# Substitutions in a nanobody against chorismate mutase

The target is a bacterial chorismate mutase: MELLKPYRARIDALDDKIVDLLVERAGIIAEVGHLKAREGIPAILQDRVDQVRERNAARAAEKGLDPDLVRALYAMLIQWSCDLEEQIKAEKAA

The starting nanobody, numbered sequentially rather than by an antibody scheme: QVQLVESGGGLVQAGGSLRLSCAASGFTGIPIIDYWYRQAPGKEREWVAAIMIYVGSTRYADSVKGRFTISRDNAKNTVYLQMNSLKPEDTAVYYCNVEAISRRIRLEDYWGQGTQVTVSA

Predicted complex (target, then binder):
């Protein structure tokens, strides 16, 4: 499908950027986890979890993207992030 | 296979300067924090400095604040320790240490072999 190749190249470039941003986000989450462990702050703050999910869903809606898609994506990201922060807390408490 | 290679150690007179380097390669996870530690003969290894790779903030032990600067070249995956106003008390083997997130959401620490810094009076 030669007609699709230039569009697939553009999508691949965007997906590369998305992955790079996910890596950066993961690094920042881990660094925040170390701060929380040093300061005695809980790894999981449920009101912040809900705020992050709903803030991004609302921003998606403002831009015409399905907010339920974004809510689902952020639920997965948040679960991964909470798991990482709990791992950091457990290793630094030991 | 993760490799950390320190360089830049040596013999220097008090008041002098050295710059240590630690080149990193072979990570399968996400490096997040670079550390420098040092160990003098007969003493326990002590933390010297840290740099957060993504946030960029730095932290220092009180004994080196104002004299040592940690920095990173992301393109070369290399961390540096600029050591100024060196004192005989800074004599130690200096180790780089990299903390990374593994693909299984575990923290892993990788250590270099160390580089000797000797500060003569």
């Amino acid at each position: 499908m030669e007609l699709l190749k230039p569009y697939r190249a553009r999508i691949d470039a965007l997906d590369d950027k998305i992955v790079d941003l996910l890596v950066e986000r993961a690094g920042i989450i881990a660094e925040v986890g170390h701060l929380k462990a040093r300061e005695g702050i809980p790894a999981i703050l449920q009101d912040r979890v809900d705020q992050v999910r709903e803030r991004n869903a609302a921003r998606a809606a403002e831009k015409g993207l399905d907010p339920d898609l974004v809510r689902a994506l952020y639920a997965m990201l948040i679960q991964w992030s909470c798991d990482l922060e709990e791992q950091i807390k457990a290793e630094k408490a030991a | 296979q993760v490799q950390l290679v320190e360089s830049g150690g040596g013999l220097v007179q008090a008041g002098g300067s050295l710059r240590l380097s630690c080149a990193a390669s072979g990570f399968t996870g996400i490096p997040i924090i670079d550390y420098w530690y040092r160990q003098a003969p007969g003493k326990e290894r002590e933390w010297v400095a840290a740099i957060m790779i993504y946030v960029g903030s730095t932290r220092y032990a009180d004994s080196v604040k104002g004299r040592f600067t940690i920095s990173r070249d992301n393109a070369k995956n290399t961390v540096y320790l600029q050591m100024n106003s060196l004192k005989p008390e800074d004599t130690a083997v200096y180790y780089c240490n990299v903390e990374a997130i593994s693909r299984r959401i575990r923290l892993e620490d990788y250590w270099g072999q160390g580089t000797q810094v000797t500060v003569s009076a």

Nothing here is measured: structures and outcomes alike are computed predictions.

## Round 1

Q: With the starting nanobody as the reference, what does Met52→Glu in CDR2 do?

A: Predicted binding is stronger, and this variant becomes the reference. Like methionine, Glu52 rests against target Glu31, but it brings two negative charges together. Binder Val55 shifts its packing from target Glu31 to Ile28. These contacts do not readily explain the gain.

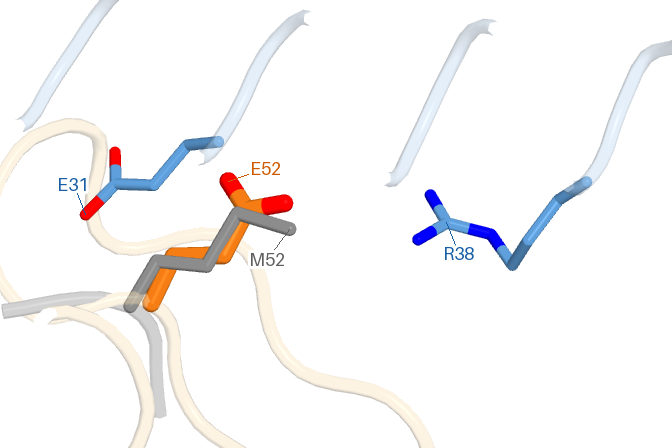
Met52→Glu beside target Glu31 and Arg38, with the old side chain gray, the new one orange and target residues blue. Dashes in these pictures mark polar contacts in a single prediction; the discussion ignores those that don't recur across predictions.

## Round 2

Q: How do Ile101→Thr, Ile105→Gln and Leu107→Ile in CDR3 fare?

A: The variant is expected to be a far weaker binder, and has no reliable modelled placement. The original residues cover target Ala30, Trp80, Leu84, Ile88 and Glu91. Two polar replacements at once may suit this largely hydrophobic surface poorly.

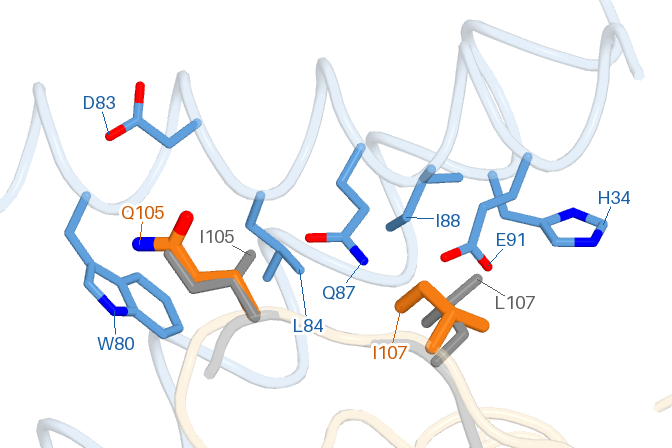
Ile105→Gln and Leu107→Ile near target Trp80, Leu84, Ile88 and Glu91.

## Round 3

Q: What follows from Ile30→Lys in CDR1, with Ile105→Met and Arg106→Phe in CDR3?

A: Predicted binding is much weaker, and the complex is uncertain. In the reference, Ile30 touches target Val23, Ile105 meets target Trp80 and Leu84, and Arg106 only grazes target Glu91. A charge beside valine could be costly, but no substitution is isolated.

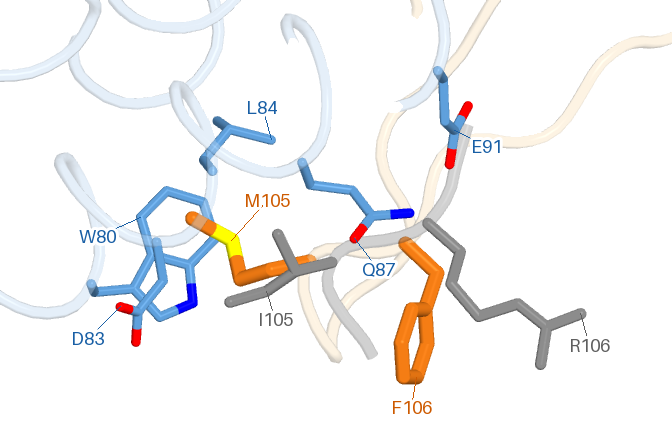
Ile105→Met and Arg106→Phe, overlaid on the reference pose, near target Trp80, Leu84 and Glu91.

## Round 4

Q: What about Ile30→Met with Ile105→Lys?

A: This pair is expected to give a stronger binder, and both enter the reference. Met30 keeps the contact with target Val23 and adds Ala26. Lys105 still lies against target Trp80 and Leu84, while its charged tip forms a salt bridge with Asp83. Either longer side chain could account for the gain.

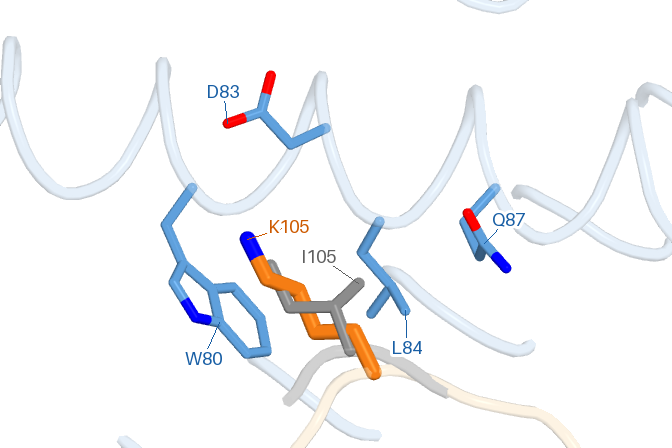
Ile105→Lys with target Trp80, Asp83, Leu84 and Gln87.

## Round 5

Q: How does the nanobody respond to Ile33→Glu in CDR1 and Glu52→Arg in CDR2?

A: Its predicted binding is far weaker, with no dependable pose. Arginine looks like a natural partner for target Glu31, which Glu52 touches, yet the pair fares badly. Replacing binder Ile33's packing against target His34 with a charged group may contribute.

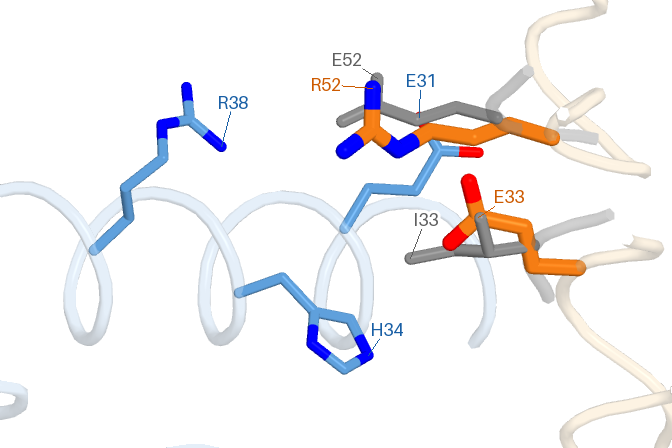
Glu52→Arg and Ile33→Glu near target Glu31, His34 and Arg38.

## Round 6

Q: What happens with Glu52→Arg, Ile53→Thr and Leu107→Phe?

A: A much weaker binder is expected, and its contacts cannot be assigned. In the reference, Glu52 and the backbone of Ile53 engage target Glu31, while Leu107 sits against target Ile88 and Glu91. Either patch could be disturbed.

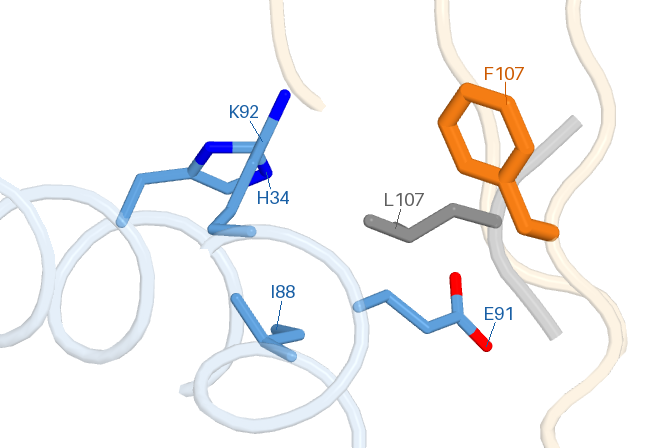
Leu107→Phe, overlaid on the reference pose, among target His34, Ile88, Glu91 and Lys92.

## Round 7

Q: What does Lys105→Gln do alone?

A: Predicted binding is about the same, so the reference keeps lysine. Glutamine gives up the salt bridge to target Asp83, but hydrogen-bonds to the target's Trp80 backbone and retains packing against Trp80 and Leu84. Binder Glu99 and Leu107 gain packing against target His34. The salt bridge thus appears replaceable.

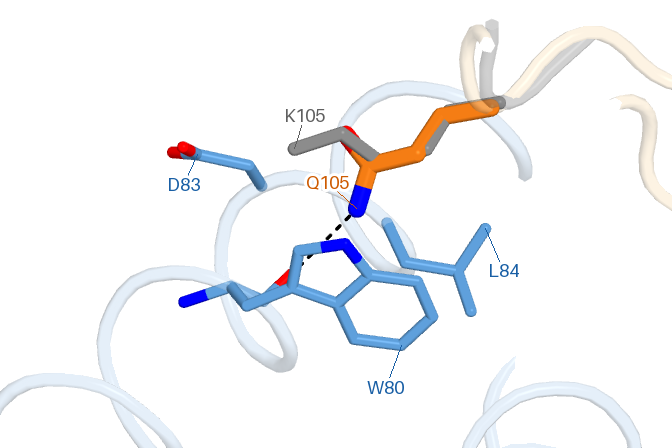
Lys105→Gln with target Trp80, Asp83 and Leu84.

## Round 8

Q: How do Ile32→Val and Tyr35→Asp in CDR1 combine with Val55→Tyr in CDR2?

A: They leave predicted binding essentially unchanged and are not kept. Val32 still meets target Ala30, while Asp35 loses tyrosine's faint contacts with target His34 and Lys92. Tyr55 keeps its backbone hydrogen bond to target Glu31 but leaves Ile28. Binder Met30 loses target Val23, and binder Leu107 gains target His34, perhaps in compensation.

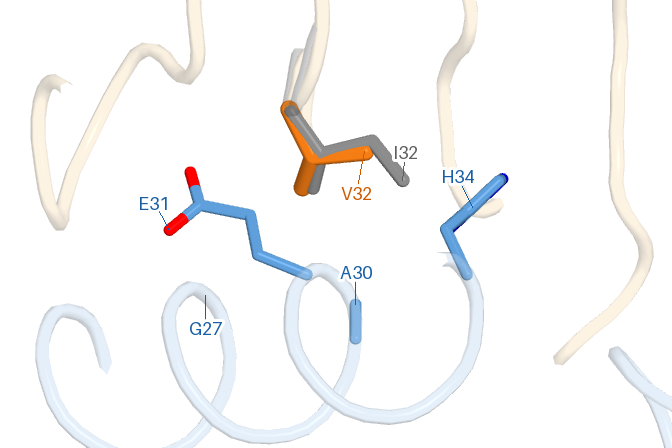
Ile32→Val near target Gly27, Ala30, Glu31 and His34.

## Round 9

Q: What comes of Met30→Ile, Ile101→Val and Lys105→Met?

A: A comparable binder is expected, and the reference stands. Ile30 keeps target Val23 but loses Ala26, and Val101 still reaches target Leu84. Met105 lies across target Trp80, Asp83 and Leu84 without a salt bridge. This tolerance suggests that round 3 suffers more from binder Lys30 or Phe106.

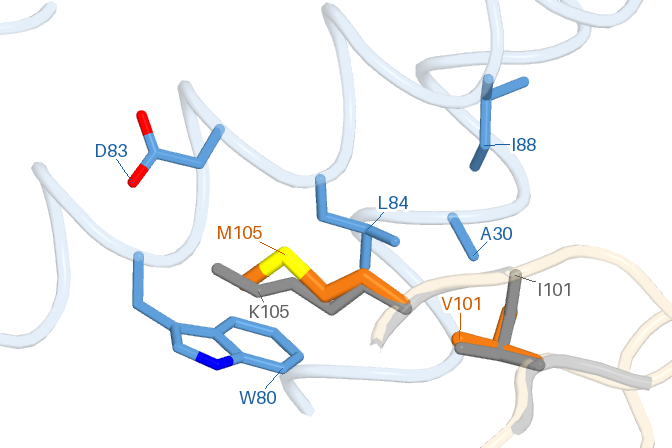
Lys105→Met and Ile101→Val near target Trp80, Asp83 and Leu84.

## Round 10

Q: Where do Ile33→Thr, Glu52→Ile and Leu107→Trp lead?

A: Predicted binding becomes far weaker, and no trustworthy pose emerges. The replaced residues touch target His34, Glu31, and Ile88 with Glu91, respectively. Tryptophan may be too bulky for leucine's place, though its effect cannot be separated from the others.

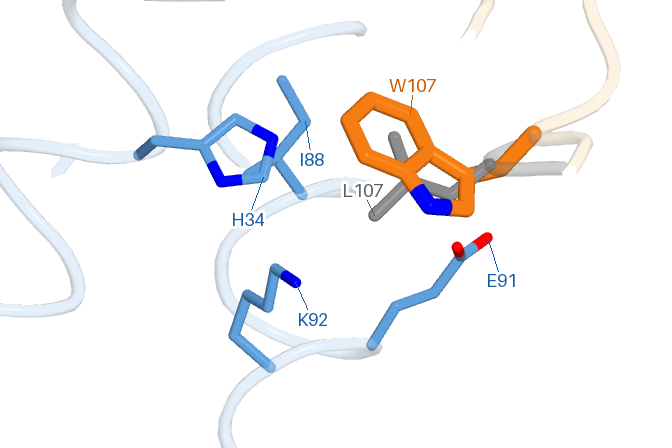
Leu107→Trp, overlaid on the reference pose, among target His34, Ile88, Glu91 and Lys92.

## Round 11

Q: What is the effect of Ile101→Leu, Ser102→Gly and Lys105→Gln in CDR3?

A: The variant is expected to be a stronger binder and becomes the reference. Leu101 keeps the contact with target Leu84, and position 102 has no lasting target contact before or after. Gln105 trades the salt bridge for hydrogen bonds to the target backbone at Trp80 and Leu84, and packs against both and Asp83. Since glutamine alone is neutral in round 7, Leu101 or the flexible Gly102 may help the loop settle.

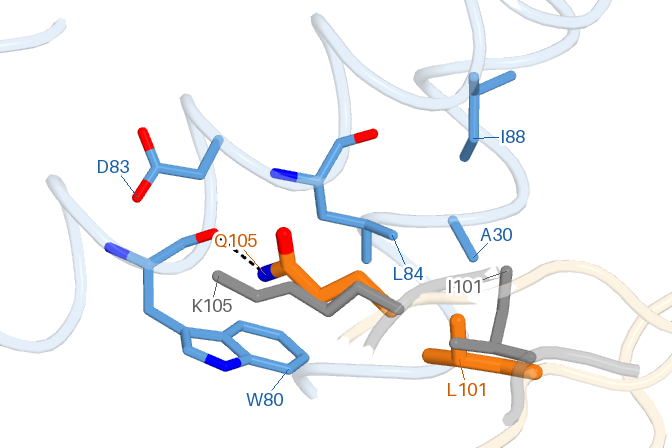
Lys105→Gln and Ile101→Leu near target Trp80, Asp83 and Leu84.

## Round 12

Q: How do Tyr54→Phe and Arg59→Glu in CDR2 fare alongside Leu107→Phe?

A: Predicted binding is much weaker. Phe54 keeps tyrosine's contacts with target Glu24, Gly27 and Glu31 and adds Val23. Glu59 turns a like-charge pairing with target Arg38 into a salt bridge. However, Phe107 exchanges target Glu91 for His34 and Leu84, and binder Gln105 loses its hydrogen bond to target Leu84. That CDR3 disturbance may outweigh the attractive new contacts.

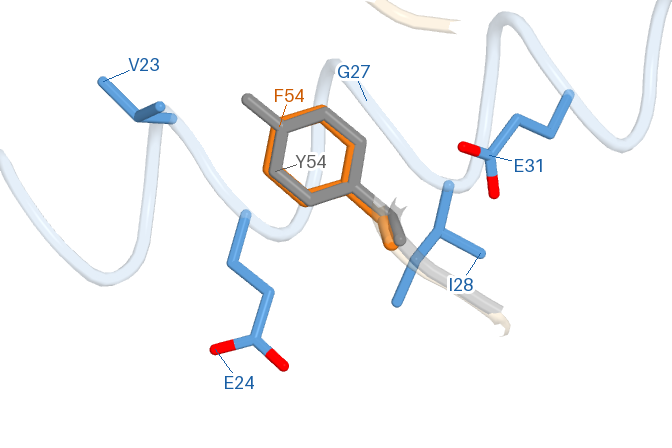
Tyr54→Phe with target Val23, Glu24, Gly27 and Glu31.

## Round 13

Q: What do Ile32→His, Glu52→Asn and Val55→Ser do together?

A: They are expected to make a far weaker binder, whose position on the target is unclear. The original residues rest against target Ala30, Glu31 and Ile28, respectively. Both the polar replacements for hydrophobic residues and the loss of binder Glu52 are plausible causes.

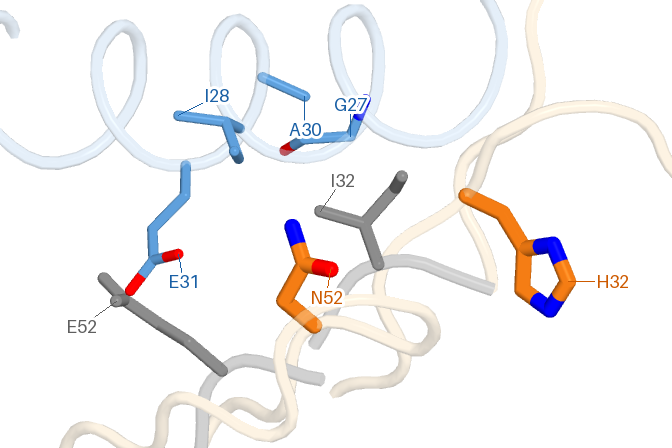
Glu52→Asn and Ile32→His near target Ile28, Ala30 and Glu31.

## Round 14

Q: What does Glu52→Ser do alone?

A: Predicted binding is far weaker. Serine still touches target Glu31 and removes the like-charge pairing, while binder Val55 gains packing against that same residue. The contacts do not explain the loss, but this single substitution shows that Glu52 matters to the prediction.

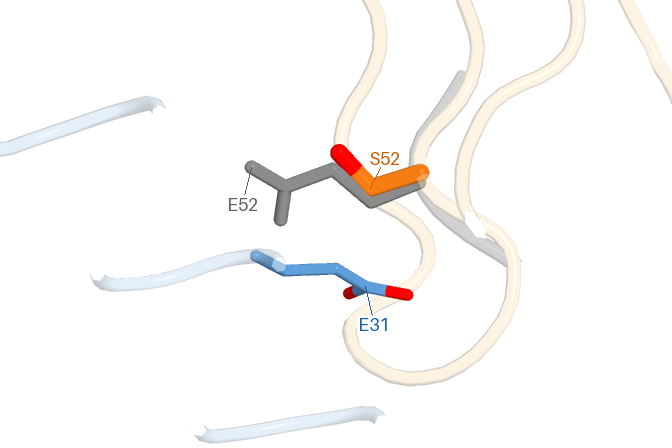
Glu52→Ser beside target Glu31.

## Round 15

Q: What results from Ile32→Ala, Ile33→Leu and Tyr54→Phe?

A: A weaker binder is expected. Leu33 retains target His34, and Phe54 preserves tyrosine's contacts. Ala32 only brushes target Ala30 and Glu31, whereas isoleucine packs against Ala30. That lost packing is a plausible cause, although binder Met30 and Leu101 gain contacts with target Gly27 and Trp80, respectively.

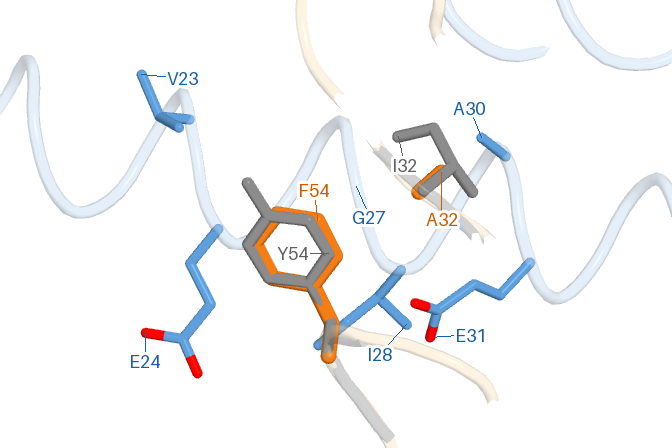
Tyr54→Phe and Ile32→Ala near target Glu24, Gly27, Ala30 and Glu31.

## Round 16

Q: How does a variant with Ile53→Phe, Leu101→Lys and Leu107→Gly compare?

A: Its predicted binding is much weaker, with no credible bound arrangement. In the reference, Ile53's backbone bonds to target Glu31, and the two leucines cover target Leu84, Ile88 and Glu91. Charging one leucine position and emptying the other probably undermines that packing.

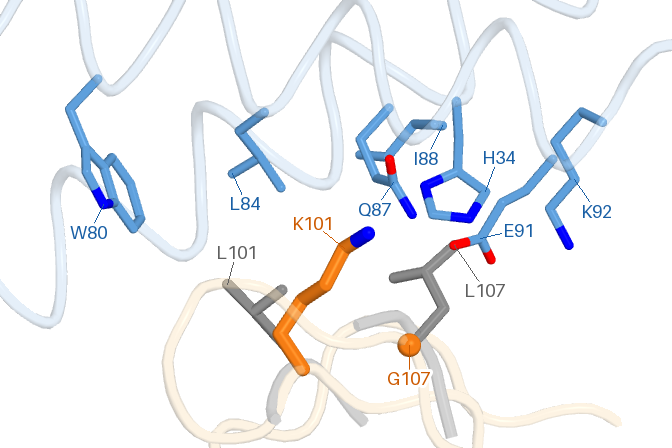
Leu107→Gly and Leu101→Lys, overlaid on the reference pose, near target Leu84, Ile88 and Glu91.

## Round 17

Q: What does Met30→Phe do in CDR1?

A: This variant is expected to be a far weaker binder. The ring keeps target Val23 and Ala26 and adds Gly27, while binder Val55 gains packing against target Glu31. The contacts do not account for the drop, though a rigid ring may fit this helix surface less comfortably than methionine or isoleucine.

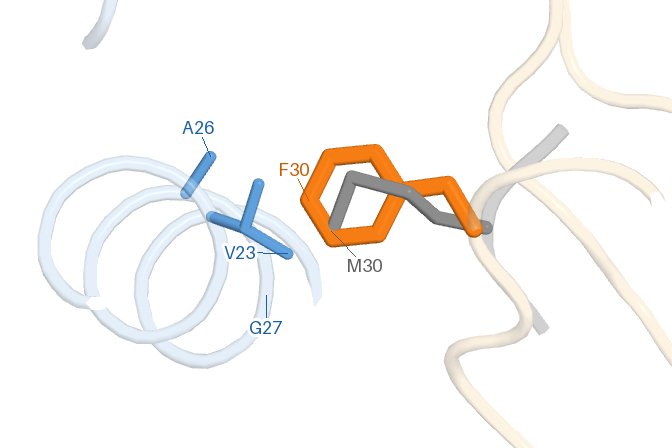
Met30→Phe with target Val23, Ala26 and Gly27.

## What this target wants from a binder

The best design comes from round 11, and its predicted binding is far stronger than the starting nanobody's. It carries Ile30→Met, Met52→Glu, Ile101→Leu, Ser102→Gly and Ile105→Gln: QVQLVESGGGLVQAGGSLRLSCAASGFTGMPIIDYWYRQAPGKEREWVAAIEIYVGSTRYADSVKGRFTISRDNAKNTVYLQMNSLKPEDTAVYYCNVEALGRRQRLEDYWGQGTQVTVSA

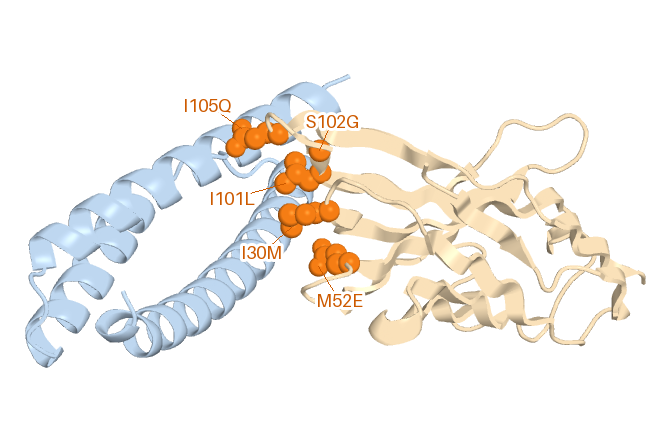
The final complex, with the target pale blue, the binder pale orange and side chains that differ from the start as orange spheres.

The predictions favor nonaromatic hydrophobic side chains against the target's helices. In CDR1, Met30 covers target Val23 and Ala26, Ile32 meets target Ala30, and Ile33 meets target His34. In CDR3, Leu101 covers target Leu84, and Leu107 covers target Ile88 and Glu91. Position 105 accepts glutamine, lysine or methionine, all long enough to lie along target Trp80 and Leu84.

The favored polar contacts join the backbone of binder residues 53 to 55 to target Glu31, and binder Glu99 to target His34 and Lys92. Glutamate is preferred at binder position 52 despite its like-charged neighbor.

The predictions argue most directly against Phe30 and Ser52 in the binder. Replacing binder Ile33 or Leu107 also looks risky, although those substitutions always come with others. Extra contacts and tidier charge pairing do not by themselves ensure stronger predicted binding.